Q: A glutamate sits at the end of a strand in the target, an HTH luxR-type domain-containing protein from Nitrososphaerota, and a 66-residue minibinder lies alongside it.

The target sequence is MNDVEFLNQLLMLNPALRFSGLVEKSGHLNASVIREGISEHLKGRNPEISYSQSAYIVDLRKIFENELGTLNSVIYIYDKVIMFSIPIRNHIVVISADRNIEIDTVFKQVQSFIKNSEAELDFELGVKSISQEKRESVRNLYDSGISEEMIAEQVDLNLATIKSLIKTITTNSK

The starting binder is STERERLARRAAEDAERFRALMAGLEGEYLIAIQRLEEGLFRVEVYDADGNVTEFLMDEEDVLAIQ

Backbone model:
Amino acid sequence: MNDVEFLNQLLMLNPALRFSGLVEKSGHLNASVIREGISEHLKGRNPEISYSQSAYIVDLRKIFENELGTLNSVIYIYDKVIMFSIPIRNHIVVISADRNIEIDTVFKQVQSFIKNSEAELDFELGVKSISQEKRESVRNLYDSGISEEMIAEQVDLNLATIKSLIKTITTNSK
Amino acid sequence: STERERLARRAAEDAERFRALMAGLEGEYLIAIQRLEEGLFRVEVYDADGNVTEFLMDEEDVLAIQ
């Protein structure tokens, strides 16, 4: 499941969900999905500011984790919108919903889906982040007939990652 | 007159195509936005029937969507 598929399925959990986004810990948006036909709340550059701030707020709260345990979510309750910021291993999942939701019910739906999807999503994002240099090395070794196991050892990537990269190479052979 | 110029022309053409599509689109739809590289985005429109139309867009045009 790639990032856009993940975000799309996340929105499909409940019709009251308006936006889903995958934000890097640096605050940069990796991808997002927007439900259109519903009026927008934030204008101009404010959506970008909002999801960038979500990463910074999560980082600021980390000092309490020694005593409080892992931060599971930040929930913002506005008059017009509910927003969730849910940290995962390497990203923050940002979601907005209509104000008239049952917050606990919707949060549990969202959190359960994210928990069940996190490992596959993190793997896919890890594969996407691999440098062009390493991708070219994998291609050259594969074209030379080197086994997938030996390629993994040579370029210092796990076998699952090598199999994923080779699958892309063989699909785009034209 | 290279890859950068080609992508810029395609993005300008695709911005026009996007506006034309959105002007005629009815019902609920989703817009997926994915960063490809600095200043360059893939935009996909999912209509109610499950059809997907893809556009290449620059950052300014993407900000107008969000």

How do they meet?

A: That glutamate is E36. Binder Y29, I31 and I33, on its first strand, form backbone hydrogen bonds with target E36, I34 and S32. Binder L30 rests against target M12, V33 and R35. Every structure and binding effect here is computed rather than measured. Each mutant is compared with the baseline, the best design up to that point.

Q: What do the substitutions I31L and Q66R do?

A: The mutant ranks worse, so the start remains the baseline. Binder I31 pairs with target I34, and the terminal Q66 leans on target P47. The mutant has no reliably predicted placement, leaving the responsible substitution unclear.

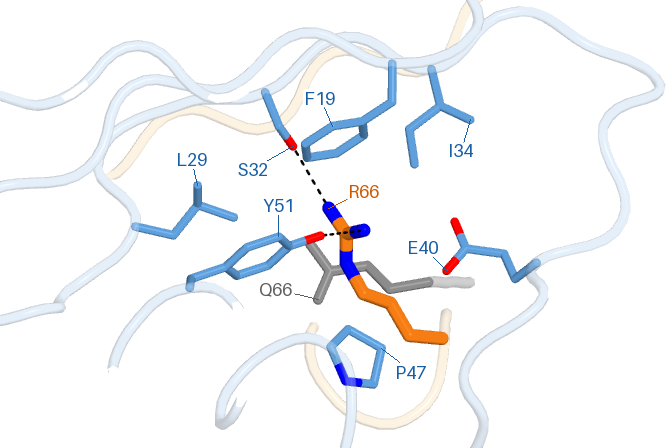
Q66R near target L29, P47 and Y51, with the old side chain gray, the new one orange and target residues blue. These views use one predicted model apiece and draw its polar contacts as dashes; the description keeps to bonds found in a majority of the models.

Q: How about Q34S with L63N?

A: Computed binding goes up sharply, and this becomes the baseline. On the binder strand, Q34 hydrogen-bonds to target D3 and presses against V4 and A31, whereas serine only brushes that area. In the second helix, L63 hardly reaches target E48, but asparagine hydrogen-bonds to it. Less crowding and a better polar match could both contribute.

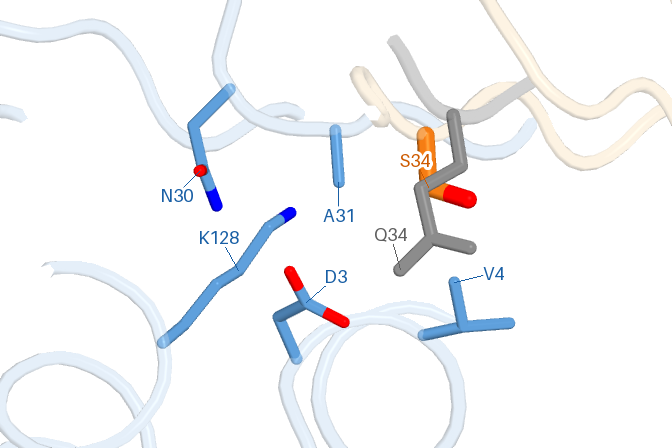
Q34S beside target D3, V4, A31 and K128.

Q: And Y29R?

A: It is predicted to be tolerated, ranking about level, and is not kept. Like tyrosine, arginine bonds through its backbone to target E36 and lies against it, but no salt bridge forms. Binder E28 loses contact with target I38.

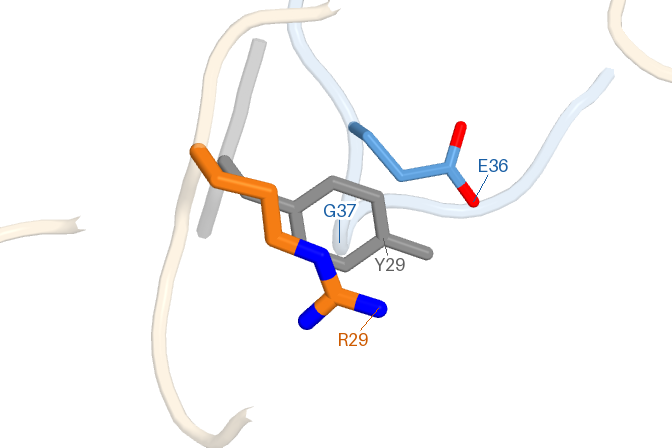
Y29R beside target E36 and G37.

Q: What happens with I33H and S34Y?

A: Predicted affinity is far lower. Binder I33 pairs with target S32, while S34 sits lightly by target V4 and A31. No dependable complex emerges. Two rings may overcrowd this stretch, though their effects cannot be separated.

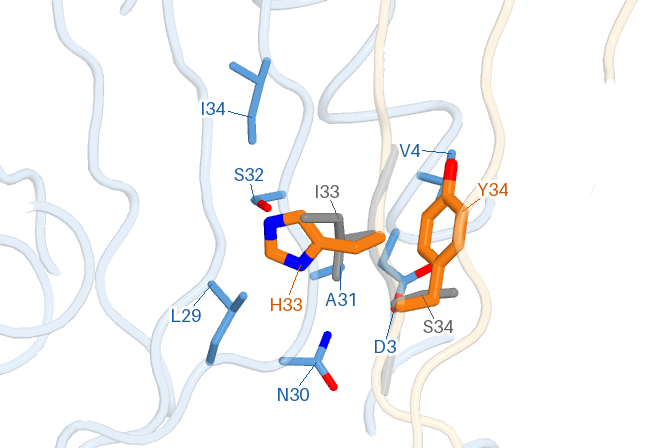
I33H and S34Y, overlaid on the baseline pose, near target V4, A31, S32 and I34.

Q: What about A32V?

A: Computed binding goes down steeply. Binder A32 grazes target V4, S32 and V33, and valine packs against V4 and V33. Binder N63 and Q66 gain hydrogen bonds, but L30 loses target M12 and I31 loses its packing against target E36. The branched side chain may lever the strand out of position.

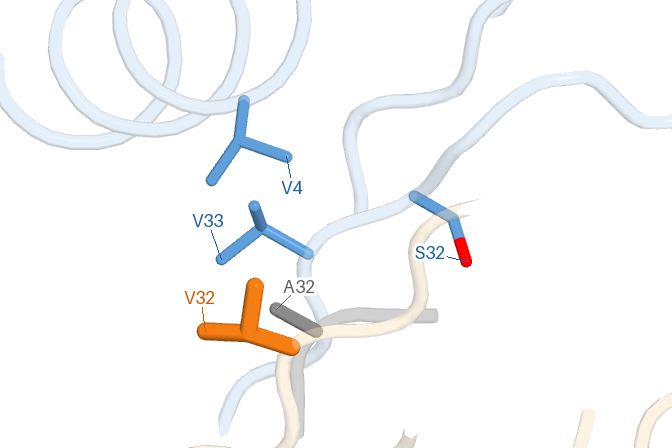
A32V facing target V4, S32 and V33.

Q: How do A32P and R35K fare?

A: They rank far lower, without a trustworthy bound structure. Proline lacks a backbone amide hydrogen and could distort the strand where A32 faces target V33. Binder R35 hydrogen-bonds to target L29, N30 and K128, a network lysine might not reproduce. Either could be responsible.

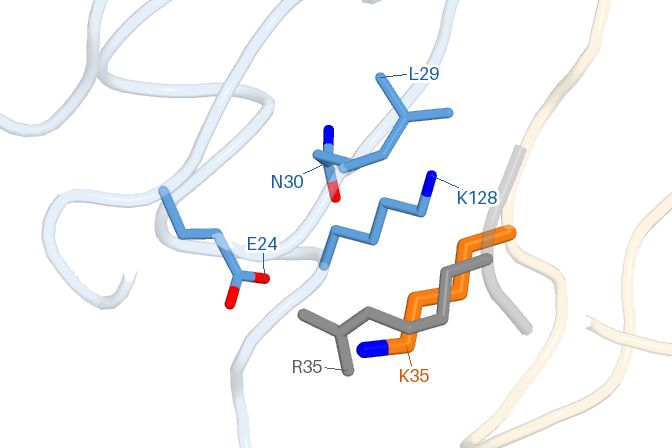
R35K near target E24, L29, N30 and K128.

Q: And Y29N together with I31Y?

A: This pair is predicted to be severely damaging. Binder Y29 and I31 both contribute backbone pairing and both rest on target E36. The mutant's position is too uncertain to assign contacts, but a shorter side chain beside a bulkier one may upset that fit.

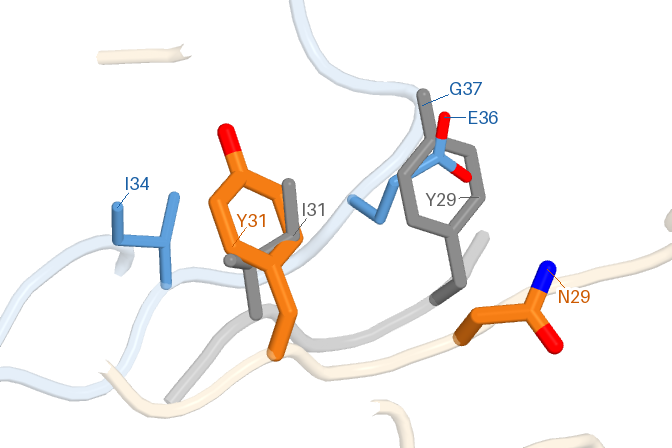
Y29N and I31Y beside target I34, E36 and G37.

Q: What comes of E28D and N63L?

A: The mutant ranks much worse and has no convincing docked arrangement. Aspartate shortens binder E28, a loop residue touching target I38. Leucine cannot make the side-chain hydrogen bond from N63 to target E48. Both are plausible costs.

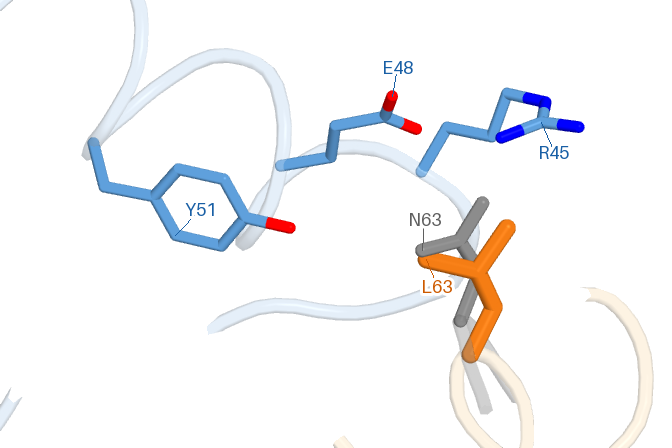
N63L near target R45, E48 and Y51.

Q: What does A32L do?

A: Predicted affinity is much lower, and the binder finds no clear placement. Alanine's methyl group already reaches target V4, S32 and V33. Since valine also fares badly here, the space probably suits only a small side chain.

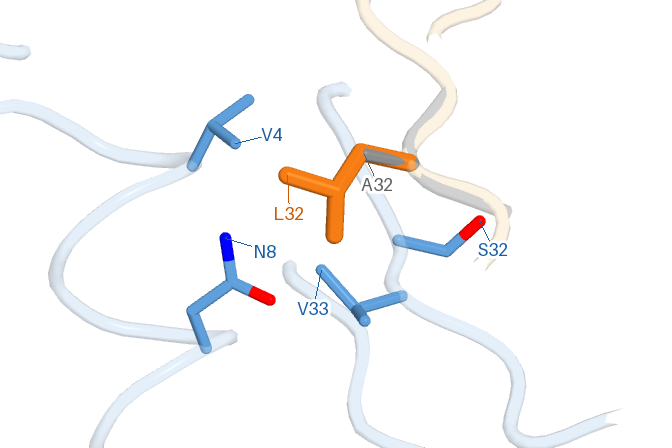
A32L, overlaid on the baseline pose, near target V4, N8, S32 and V33.

Q: What about Y29R combined with Y46H?

A: The combination is predicted to be advantageous and becomes the baseline. Binder R29 keeps the backbone pairing, now forms a salt bridge with target E36, and touches G37. On the binder's second strand, Y46 skims target V4 and N8, while histidine makes no lasting contact. Binder E28 gains a salt bridge with target R35, and S34 a hydrogen bond to target K128. Y29R alone is neutral, so Y46H seems to help indirectly, at least alongside arginine.

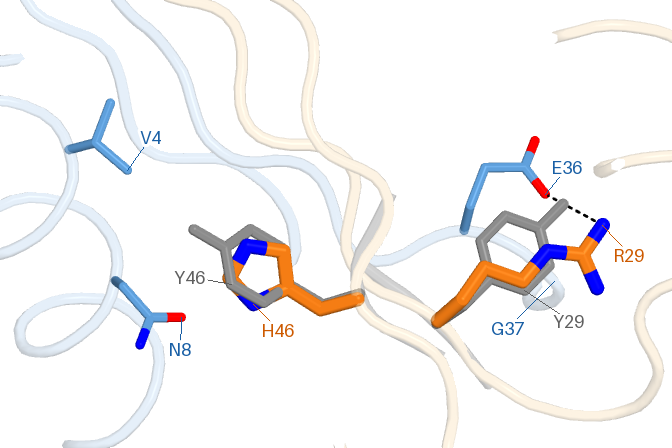
Y29R and Y46H with target V4, N8, E36 and G37.

Q: And L30P with R35E?

A: Computed binding goes down heavily, with no credible pose. Proline could bend the strand where L30 covers target M12 and V33. Glutamate reverses the charge of binder R35, which in this baseline forms a salt bridge with target E24. The two risks remain entangled.

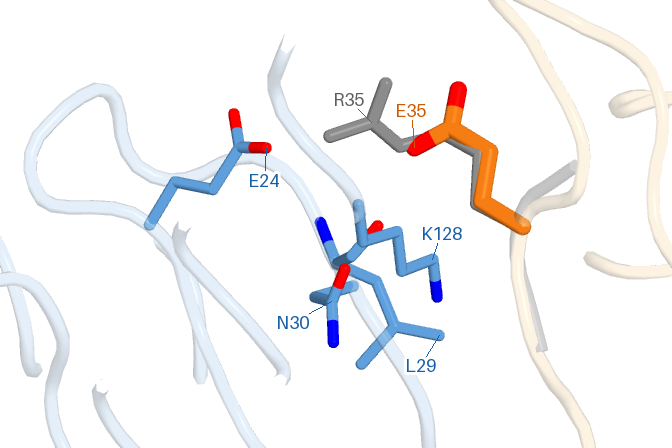
R35E, overlaid on the baseline pose, near target E24, L29, N30 and K128.

Q: How do R29K and L30F compare?

A: They rank lower. Lysine stays against target E36 but loses the salt bridge and the G37 contact. Phenylalanine keeps leucine's partners and adds target L11, yet binder S34 and R35 lose their bonds to target K128 and E24, respectively. The extra hydrophobic contact apparently does not compensate.

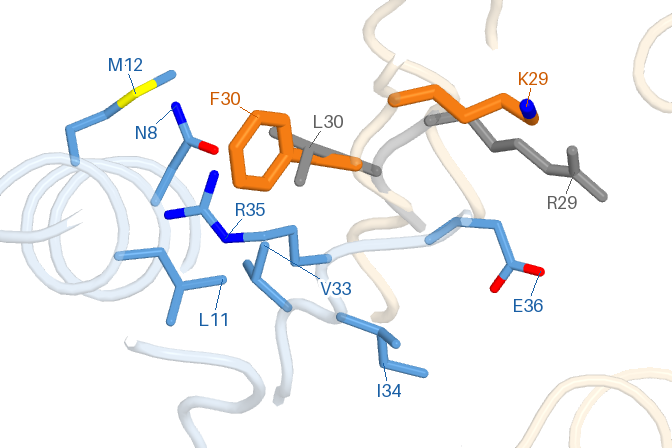
R29K and L30F with target L11, M12, V33, R35 and E36.

Q: What about S34Q?

A: Predicted affinity is lower. Glutamine regains its hydrogen bond to target D3 and its packing on V4, but gives up serine's bond to K128. Binder R35 also loses target E24. This isolated reversal supports serine as part of the earlier gain, perhaps because it fits more easily.

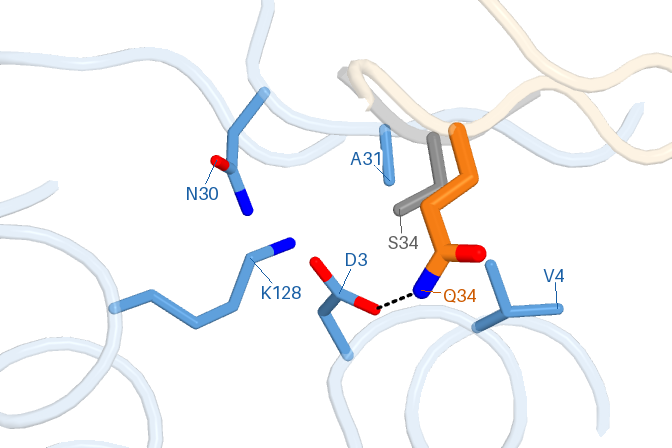
S34Q among target D3, V4, A31 and K128.

Q: And L30E with I33L?

A: This mutant ranks worse. Binder L33 preserves the backbone bond to target S32. E30, however, loses leucine's snug contact with target M12, V33 and R35, and the salt bridges from binder E28 and R35 disappear. A charge on a largely greasy patch is the likelier cause, though it is not isolated.

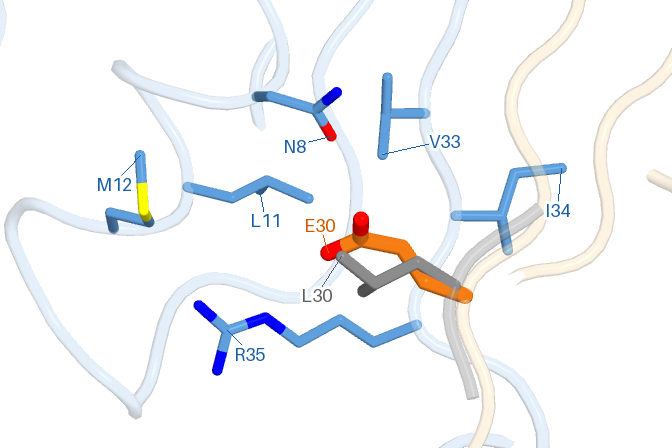
L30E near target L11, M12, V33 and R35.

Q: What do R29Q and I31L give?

A: Computed binding goes down. Glutamine retains the backbone bond to target E36, but neither arginine's packing nor its salt bridge. Binder L31 keeps isoleucine's contacts with target I34 and E36, while binder R35 loses target E24. The contacts point toward position 29, although I31L also appears in another lower-ranking pair.

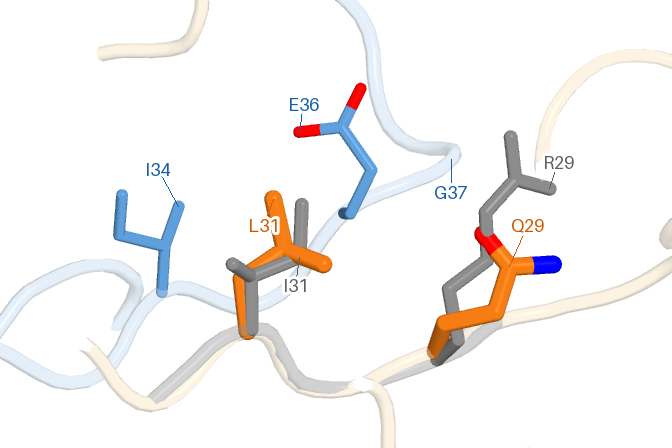
R29Q and I31L beside target I34, E36 and G37.

Q: How about R29Y and F41M?

A: Together they are predicted to be strongly damaging. Tyrosine still lies against target E36 and G37, without a salt bridge. On the second strand, methionine loses binder F41's faint contact with target L29. Polar bonds from binder E28, S34 and R35 also vanish, suggesting a wider shift that cannot be pinned on either substitution.

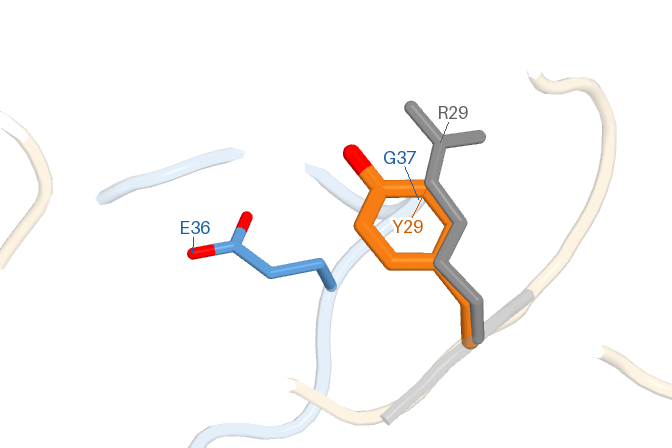
R29Y beside target E36 and G37.

Q: What does I33A do?

A: Predicted affinity is higher, making this the baseline. Alanine keeps the backbone bond to target S32. Binder S34 gains a hydrogen bond to target D3, F41 settles against target L29, and E28 packs against target R35. Binder E59 no longer sits near the like-charged target E48, though binder R35 loses its bridge to target E24. Removing bulk seems to let the surrounding residues seat better.

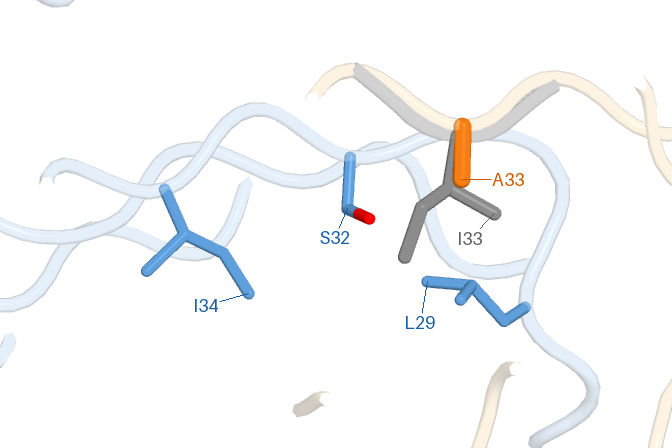
I33A near target L29, S32 and I34.

Q: And A33I with N63L?

A: The mutant ranks far worse and is dropped. Isoleucine keeps the backbone bond to target S32. Leucine still touches target E48 but lacks asparagine's hydrogen bonds to E48 and Y51. Binder E28 loses its salt bridge, and S34 its hydrogen bonds. The fall exceeds the gain from I33A, suggesting that N63L adds its own cost.

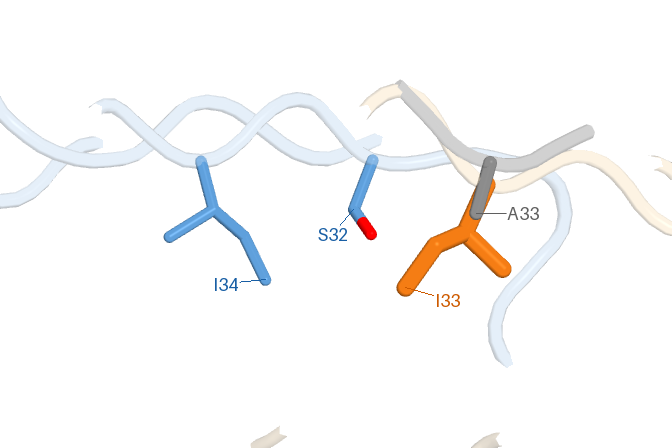
A33I beside target S32 and I34.

Q: Which design ranks best overall?

A: The one carrying Y29R, I33A, Q34S, Y46H and L63N. It ranks far better than the start, with a confidently predicted interface.

Its sequence is STERERLARRAAEDAERFRALMAGLEGERLIAASRLEEGLFRVEVHDADGNVTEFLMDEEDVNAIQ

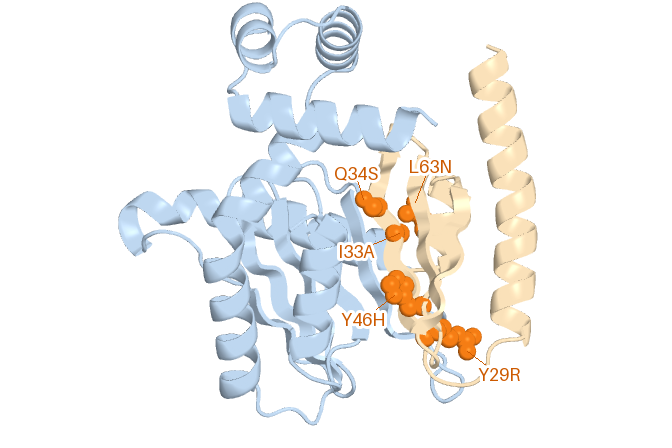
The final complex, with the target pale blue, the binder pale orange and side chains that differ from the start as orange spheres.

Q: What does this target want from a binder?

A: The predictions favor a strand whose positions 29, 31, 33 and 35 pair with the backbone of target E36, I34, S32 and N30. Small side chains suit its middle: alanine at 32 and 33, and serine at 34 to hydrogen-bond with target D3 and K128. Leucine at 30 covers the hydrophobic patch at target M12 and V33, and isoleucine at 31 rests on target E36.

The best design has arginine at binder positions 29 and 35, though their salt bridges come and go, and histidine at 46, whose role seems indirect. Around the strand, binder E28 complements target R35, F41 and Q66 rest on target L29, and N63 offers a polar amide to target E48 and Y51.

The predictions most clearly disfavor enlarging binder position 32, and they also argue against glutamine at 34 and isoleucine at 33. Proline in the strand, a charge at 30 and leucine at 63 also look unfavorable, though that evidence comes from paired substitutions.